Nanobody variants against a Bacillaceae LXG domain

A phenylalanine on a helix is the most distinctive residue of this site on the LXG domain of a WXG superfamily protein from Bacillaceae. The binder is a nanobody, numbered sequentially along its chain. Structures are computed rather than measured, and so is every verdict on whether a mutation helps, harms or leaves binding alone.

Target sequence: MEKHIHVMKQSVELTDTMIEGLQHIQSLFSEGKMESTMFLFEDIVTAFSSVEGAIQPVMEELSQQDLDNHLQRVRNALEVTVTAYERKQYGKVQEIIQFTLLPQTTSLQQNLETAFQPYILS

Starting nanobody: QVQLQESGGGLVQPGGSLRLSCIASGRTFNIQNYGWFRQVPGKERTFVSGINWDSGTTYYVNSVKGRFTISRDRAKNTVYLQMNSLKPEDTAVYYCAAVDGDTLEYYWGQGTQVTVSS

Structure prediction before any mutation:
Amino acid sequence: MEKHIHVMKQSVELTDTMIEGLQHIQSLFSEGKMESTMFLFEDIVTAFSSVEGAIQPVMEELSQQDLDNHLQRVRNALEVTVTAYERKQYGKVQEIIQFTLLPQTTSLQQNLETAFQPYILS
Amino acid sequence: QVQLQESGGGLVQPGGSLRLSCIASGRTFNIQNYGWFRQVPGKERTFVSGINWDSGTTYYVNSVKGRFTISRDRAKNTVYLQMNSLKPEDTAVYYCAAVDGDTLEYYWGQGTQVTVSS
Repeated sequence: MEKHIHVMKQSVELTDTMIEGLQHIQSLFSEGKMESTMFLFEDIVTAFSSVEGAIQPVMEELSQQDLDNHLQRVRNALEVTVTAYERKQYGKVQEIIQFTLLPQTTSLQQNLETAFQPYILS
Repeated sequence: QVQLQESGGGLVQPGGSLRLSCIASGRTFNIQNYGWFRQVPGKERTFVSGINWDSGTTYYVNSVKGRFTISRDRAKNTVYLQMNSLKPEDTAVYYCAAVDGDTLEYYWGQGTQVTVSS
């Protein structure tokens, strides 16, 4: 369990990084800097892959099936965002981030915190 | 599948207030987020505010923070947008939106006109 506590803390911190990155992309869109956001978005995708890989053993041990649903929702939102970027549909990227991806990432973070809080706050 | 019906739009003077309502019906069980978008004629529809249905967490575009408040009544399947300190720039058709959390399909209402004019 001690090994998992580190992973639990790291996963929550990575979701903070994802949220801050998404908010930064929104700020850059407001400045008209749409094309430069792709590199930041790639970093967010990498951070999410790290969260997925890190918490799989934890979900299995703690029987936290609801977390898998939240992961799938973020993954799906990331995929449609990548598609919109590839098609250079930056208005669609901004819409997906604001209405779907950012809320789903925040929901994932809240559910990770709820699931992990008994172990990481003690 | 999901039907959304807006109400509460109208004409108001700058500095005034309006409360928009959106009643959701149909197959709502997979809808994770509801929100409000607005559209000025000739321009793209843009995000205004959103709410996660389960957690109640809210999201706002910067231009409406502190002036608009989104909320929900889970018993009535209704989402609200309280709009205070209205500006002429807020003039638009306001659409209720819902997104299916699994498929990411968007559902839209018919829209309600908000006009802020002196």

That phenylalanine is the target's Phe99. In the starting model it is surrounded by the nanobody's framework residues Phe37 and Phe47 and its CDR3 residues Ala97, Val99 and Tyr106. CDR3 also reaches target Arg73, Asn76, Ala77 and Val80 on a neighbouring helix. Each variant is made from the best design so far and compared with it.

The first variant, p.Ser55Gln with p.Tyr59Ile, leaves predicted binding about level. In CDR2, Gln55 hydrogen-bonds to target Ser107, whereas serine only grazed Gln110, and position 59 trades contact with target Pro103 for Leu102. The binder's Asp102 loses its backbone hydrogen bond to target Asn76, so gains and losses may cancel. Neither mutation is kept.

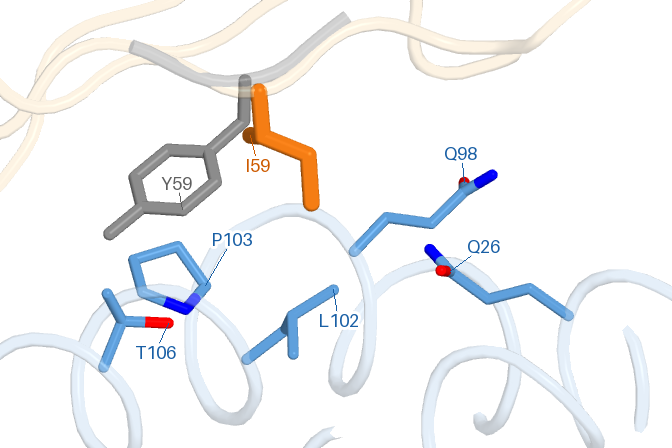
The p.Tyr59Ile site near target Leu102 and Pro103, with the old side chain gray, the new one orange and target residues blue. Dashes in these pictures mark polar contacts in a single prediction; the text follows the consensus of the predictions, so the two can differ.

Combining p.Gly35Tyr and p.Gly101Tyr gives a large predicted loss. Gly35 in CDR1 lay at the edge of target Phe99, and Gly101 in CDR3 brushed target Arg73 and Gln104. The variant has no reliable placement. Either ring may crowd a spot where glycine fitted, and both are discarded.

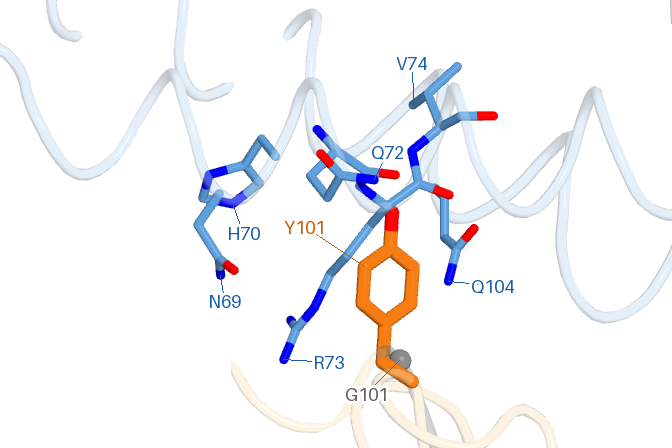
The p.Gly101Tyr site near target Arg73 and Gln104, with the variant laid onto the earlier pose.

With p.Asn33Gly, p.Ser55Arg and p.Ala98Glu, the modelled interaction gets much weaker. All three original residues touched the target lightly, Asn33 and Ala98 both near its Phe99. A charge beside that ring could be costly, but without a trustworthy pose the cause stays open. The starting design stands.

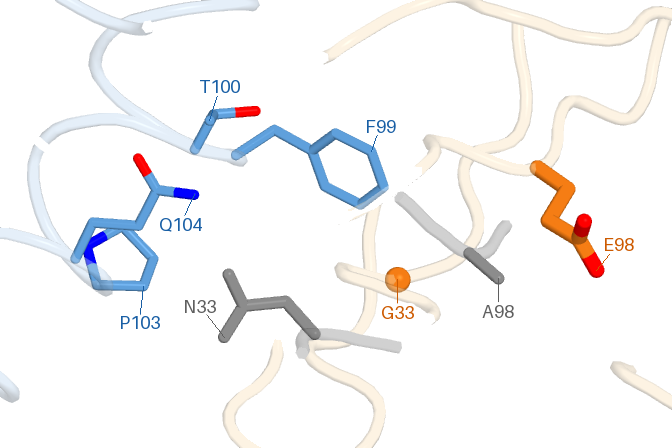
The p.Asn33Gly and p.Ala98Glu sites with target Phe99, Thr100, Pro103 and Gln104.

The variant carrying p.Gly35Trp, p.Leu104Thr and p.Tyr106Asn is a far poorer predicted binder. Leu104 had rested on target Asn76, Ala77 and Val80, while Tyr106 lay against target Glu95 and Phe99 and hydrogen-bonded to Glu95 and Thr100. No dependable pose remains. Bulk at 35 is again a suspect, as is lost nonpolar surface at 104, and the set is dropped.

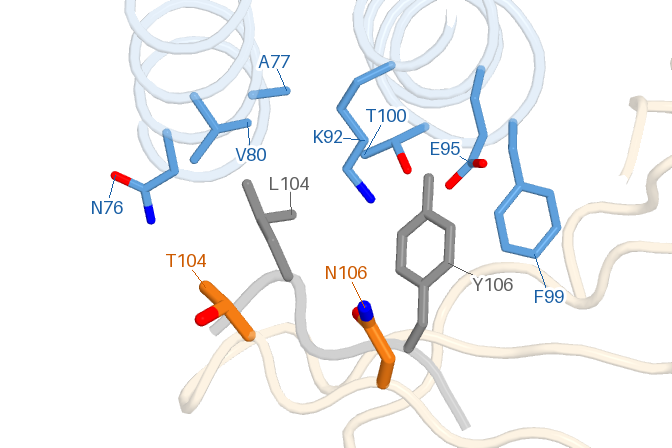
The p.Tyr106Asn and p.Leu104Thr sites near target Val80, Glu95 and Phe99, with the variant laid onto the earlier pose.

Next come p.Tyr34Trp, p.Leu104Ile and p.Tyr106Asn, which bring a large predicted gain. Ile104 keeps leucine's contacts and adds target Thr100, which the binder's Val99 now meets too. Asn106 retains a hydrogen bond to target Glu95 and contact with Phe99, so it was probably not enough to cause the previous loss. Trp34, like tyrosine, only skims that ring. Closer packing around Thr100 may be the benefit, though no single mutation can be credited. This becomes the best design so far.

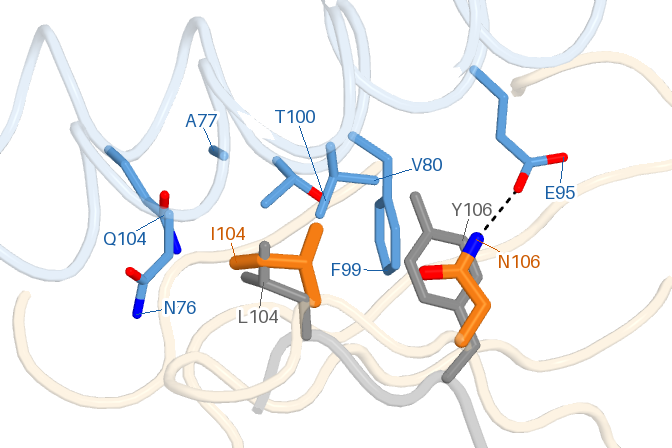
The p.Leu104Ile and p.Tyr106Asn sites with target Asn76, Val80, Glu95, Phe99 and Thr100.

After p.Ile31Val, p.Gln32Asn and p.Ile104Leu, the modelled interface deteriorates sharply. The nanobody docks differently, with Leu104 now against target Pro103, Gln104 and Ser107. In CDR1, Gln32 had leaned on target Arg73 and Gln104, but the shorter Asn32 merely brushes Pro103. Position 31 has no stable contact either way. Leucine sat in the original pose at the start, which casts more suspicion on Asn32. None is retained.

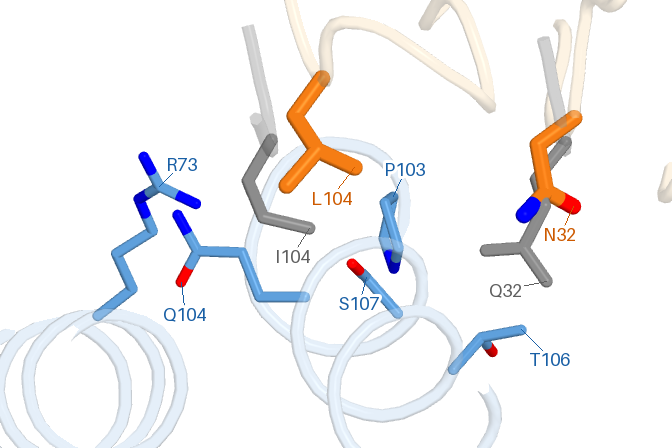
The p.Ile104Leu and p.Gln32Asn sites with target Arg73, Pro103, Gln104 and Ser107, the old binder laid onto the new pose.

Introducing p.Gln32Asn, p.Asp100Arg and p.Ile104Val also produces a large predicted loss. No convincing pose shows what replaces the contacts of Gln32 and Ile104. The binder's Asp100 had no lasting contact, but reversing its charge could disturb CDR3 or repel target Arg73. The variant is set aside.

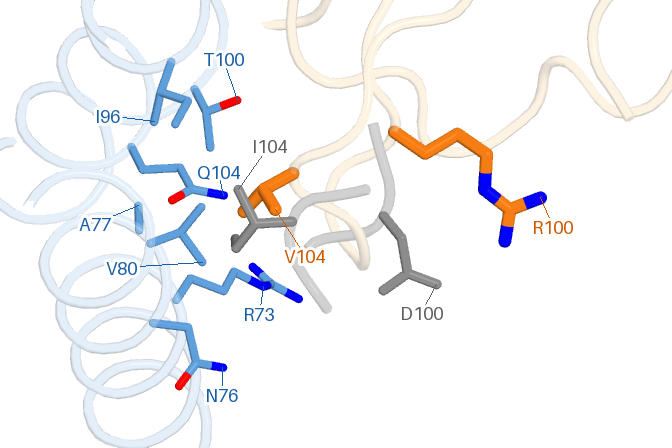
The p.Ile104Val and p.Asp100Arg sites with target Arg73, Asn76, Ala77 and Val80.

For p.Gly35Phe with p.Asn106Asp, the modelled interaction is much weaker. The complex cannot be placed reliably. Asn106 had hydrogen-bonded to target Glu95, and aspartate would swap an amide that can donate that bond for a like charge. Another ring at 35 is an equally plausible cause, and both are rejected.

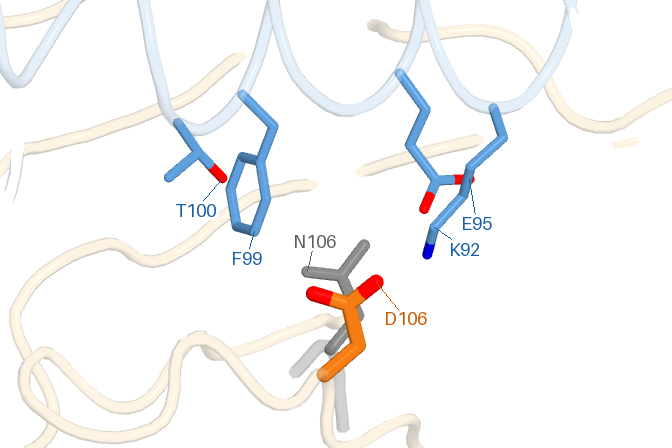
The p.Asn106Asp site near target Lys92, Glu95 and Phe99, with the variant laid onto the earlier pose.

Pairing p.Asn33Ile with p.Ile104Val makes a better predicted binder. Asn33 had hydrogen-bonded to the backbone of target Phe99, whereas Ile33 packs against Phe99 and Pro103, nonpolar rings that suit an aliphatic side chain. Val104 gives up target Thr100 but holds Asn76, Ala77 and Val80, and the binder's Gly101 gains a backbone hydrogen bond to Asn76. Valine is thus tolerated here, pointing to its partners in the earlier loss. Both mutations are carried forward.

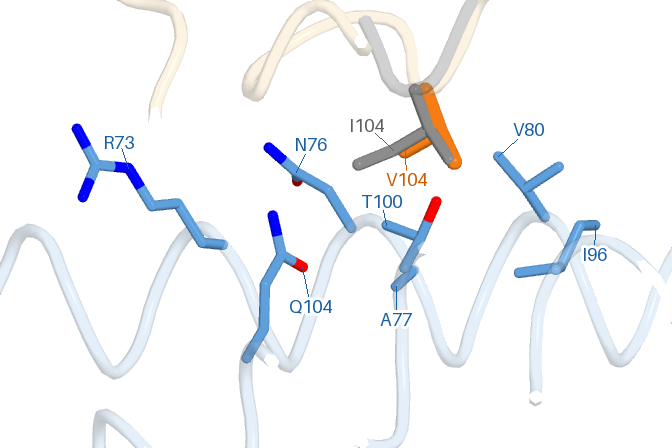
The p.Ile104Val site with target Asn76, Ala77, Val80 and Thr100.

With p.Gln32Asp and p.Val104Tyr, the modelled interface deteriorates badly. Gln32 had lain against target Arg73, yet offering that arginine an acid yields no credible pose in this pairing. Aspartate may be too short, or tyrosine too large for the patch at target Ala77 and Val80. The best design so far is unchanged.

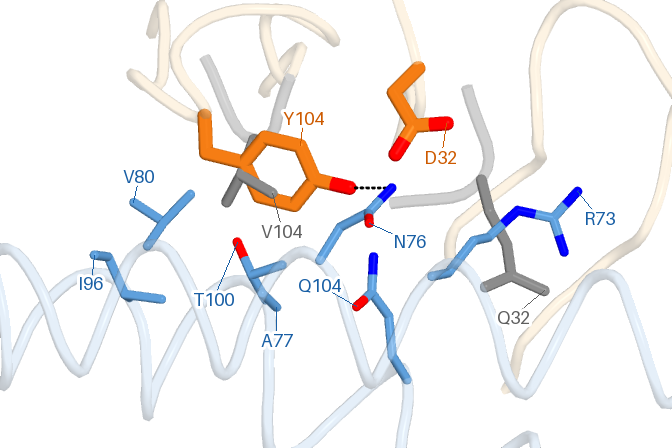
The p.Val104Tyr and p.Gln32Asp sites with target Arg73, Ala77, Val80 and Gln104.

Mutations p.Gly35Asn and p.Gly101Phe together give a large predicted loss. Gly101 had offered its backbone to target Asn76, and the variant's position is now uncertain. Even a modest side chain at 35 may be too much, or CDR3 may need glycine's flexibility at 101. Both glycines stay.

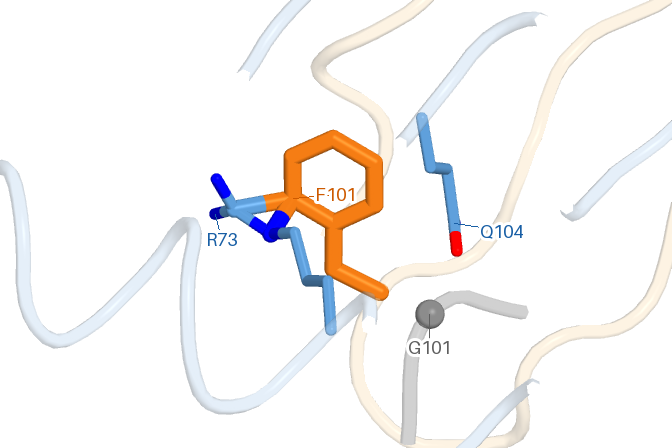
The p.Gly101Phe site with target Arg73 and Gln104.

When p.Asp102Asn is combined with p.Asn106Tyr, the modelled interaction gets stronger. Asn102 keeps the backbone hydrogen bond to target Asn76 and adds a hydrogen bond to Arg73. The restored Tyr106 packs against target Glu95 and Phe99 and hydrogen-bonds to Thr100 and the Glu95 backbone. The binder's Gln32 gains a hydrogen bond to target Gln104, and Gly101 switches its backbone bond from Asn76 to that same glutamine. This fuller polar network plausibly explains the gain, and the pair is adopted.

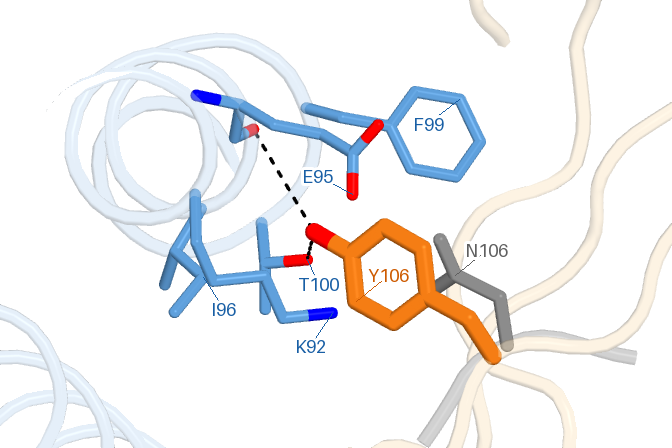
The p.Asn106Tyr site with target Lys92, Glu95, Phe99 and Thr100.

The combination of p.Tyr59Trp and p.Val99Gln is a far poorer predicted binder. Trp59 stays on target Pro103 and adds a hydrogen bond to the Gln98 backbone, while the binder's Gln99 keeps target Phe99 but loses Thr100. Gln32 gains a hydrogen bond to target Arg73 and Ile33 reaches Gln104, but both hydrogen bonds to Gln104 vanish and Val104 leaves target Ala77. A longer, polar residue at 99 may unseat CDR3. Neither mutation is kept.

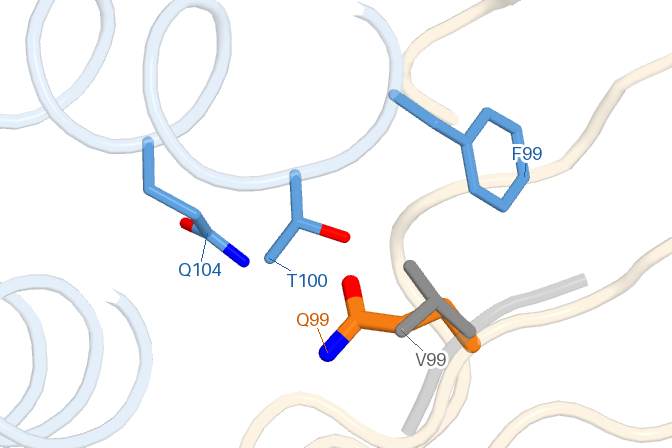
The p.Val99Gln site with target Phe99, Thr100 and Gln104.

Making p.Ile33Phe and p.Thr57Trp leaves the modelled interaction essentially as strong as before. Phe33 adds target Thr100 and Gln104 to isoleucine's contacts. In CDR2, Trp57 lies on target Pro103 and Thr106, where threonine only grazed Gln110, and Tyr59 gains packing and a hydrogen bond at target Phe99. The contacts do not explain why this brings no benefit. The pair is not carried forward.

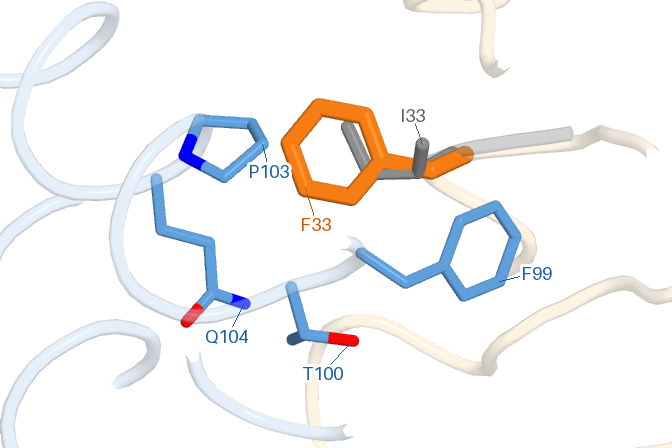
The p.Ile33Phe site with target Phe99, Thr100, Pro103 and Gln104.

With p.Asn30Gly, p.Trp34Tyr and p.Thr57Ile, predicted binding hardly moves. Gly30 loses asparagine's faint contact with target Arg73, and Gln32 stops packing there too. Positions 34 and 57 remain marginal, near target Phe99 and Gln110 respectively. The best design so far stays in place.

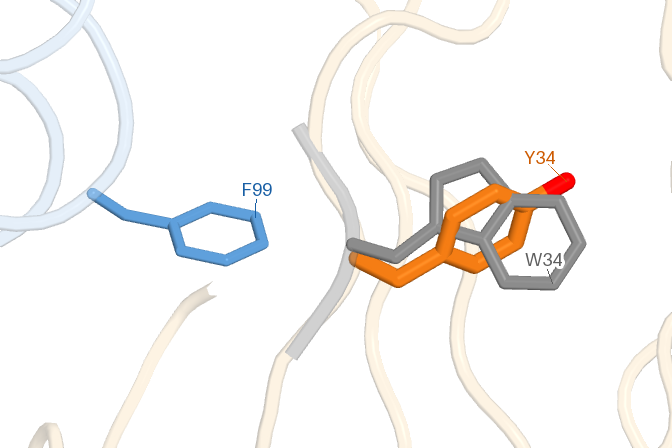
The p.Trp34Tyr site beside target Phe99.

The set p.Trp34Tyr, p.Asn52Asp and p.Thr57Ile yields a predicted gain. Tyr34 still skims target Phe99. In CDR2, Asp52 brushes target Pro103 as well as Ser107, and Ile57 brushes Thr106 as well as Gln110. Comparison with the preceding variant suggests that Asp52, the retained Asn30 or both make the difference, though such light contacts do not reveal how. All three mutations are kept.

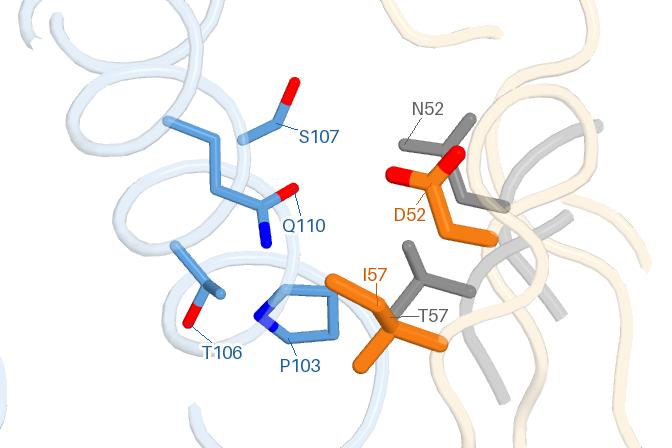
The p.Thr57Ile and p.Asn52Asp sites with target Pro103, Thr106, Ser107 and Gln110.

This is the best design overall, a far better predicted binder than the start, with a confidently modelled interface. It carries p.Asn33Ile, p.Asn52Asp, p.Thr57Ile, p.Asp102Asn and p.Leu104Val, while positions 34 and 106 have returned to tyrosine.

Final nanobody: QVQLQESGGGLVQPGGSLRLSCIASGRTFNIQIYGWFRQVPGKERTFVSGIDWDSGITYYVNSVKGRFTISRDRAKNTVYLQMNSLKPEDTAVYYCAAVDGNTVEYYWGQGTQVTVSS

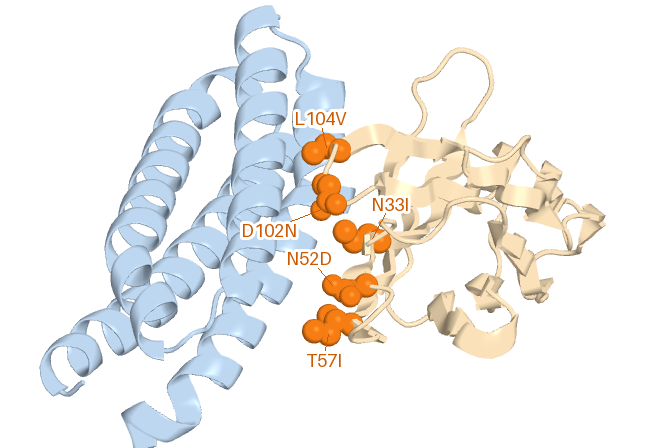
The whole final complex, target pale blue and nanobody pale orange, with side chains that differ from the start as orange spheres.

The predictions favor a nonpolar enclosure for target Phe99, built from the binder's Ile33, Phe37, Phe47, Ala97, Val99 and Tyr106, with Tyr59 covering target Leu102 and Pro103. Position 106 suits a neutral hydrogen-bonding residue beside target Glu95: asparagine serves, but tyrosine also reaches Thr100. Position 104 suits a branched aliphatic residue, valine or isoleucine, against target Asn76, Ala77 and Val80. At the polar edge, the models favor Gln32, Asn102 and the Gly101 backbone to engage target Arg73, Asn76 and Gln104.

The predictions argue against replacing the binder's Gly35 or Gly101, shortening Gln32, adding charge at 98 or 106, or placing glutamine at 99 or threonine or tyrosine at 104. Each of these came with other mutations, so the warnings are inferences. Larger aromatics at 33 and 57 add contact without a predicted gain, which suggests that this target rewards fit around Phe99 and intact hydrogen bonds more than extra bulk.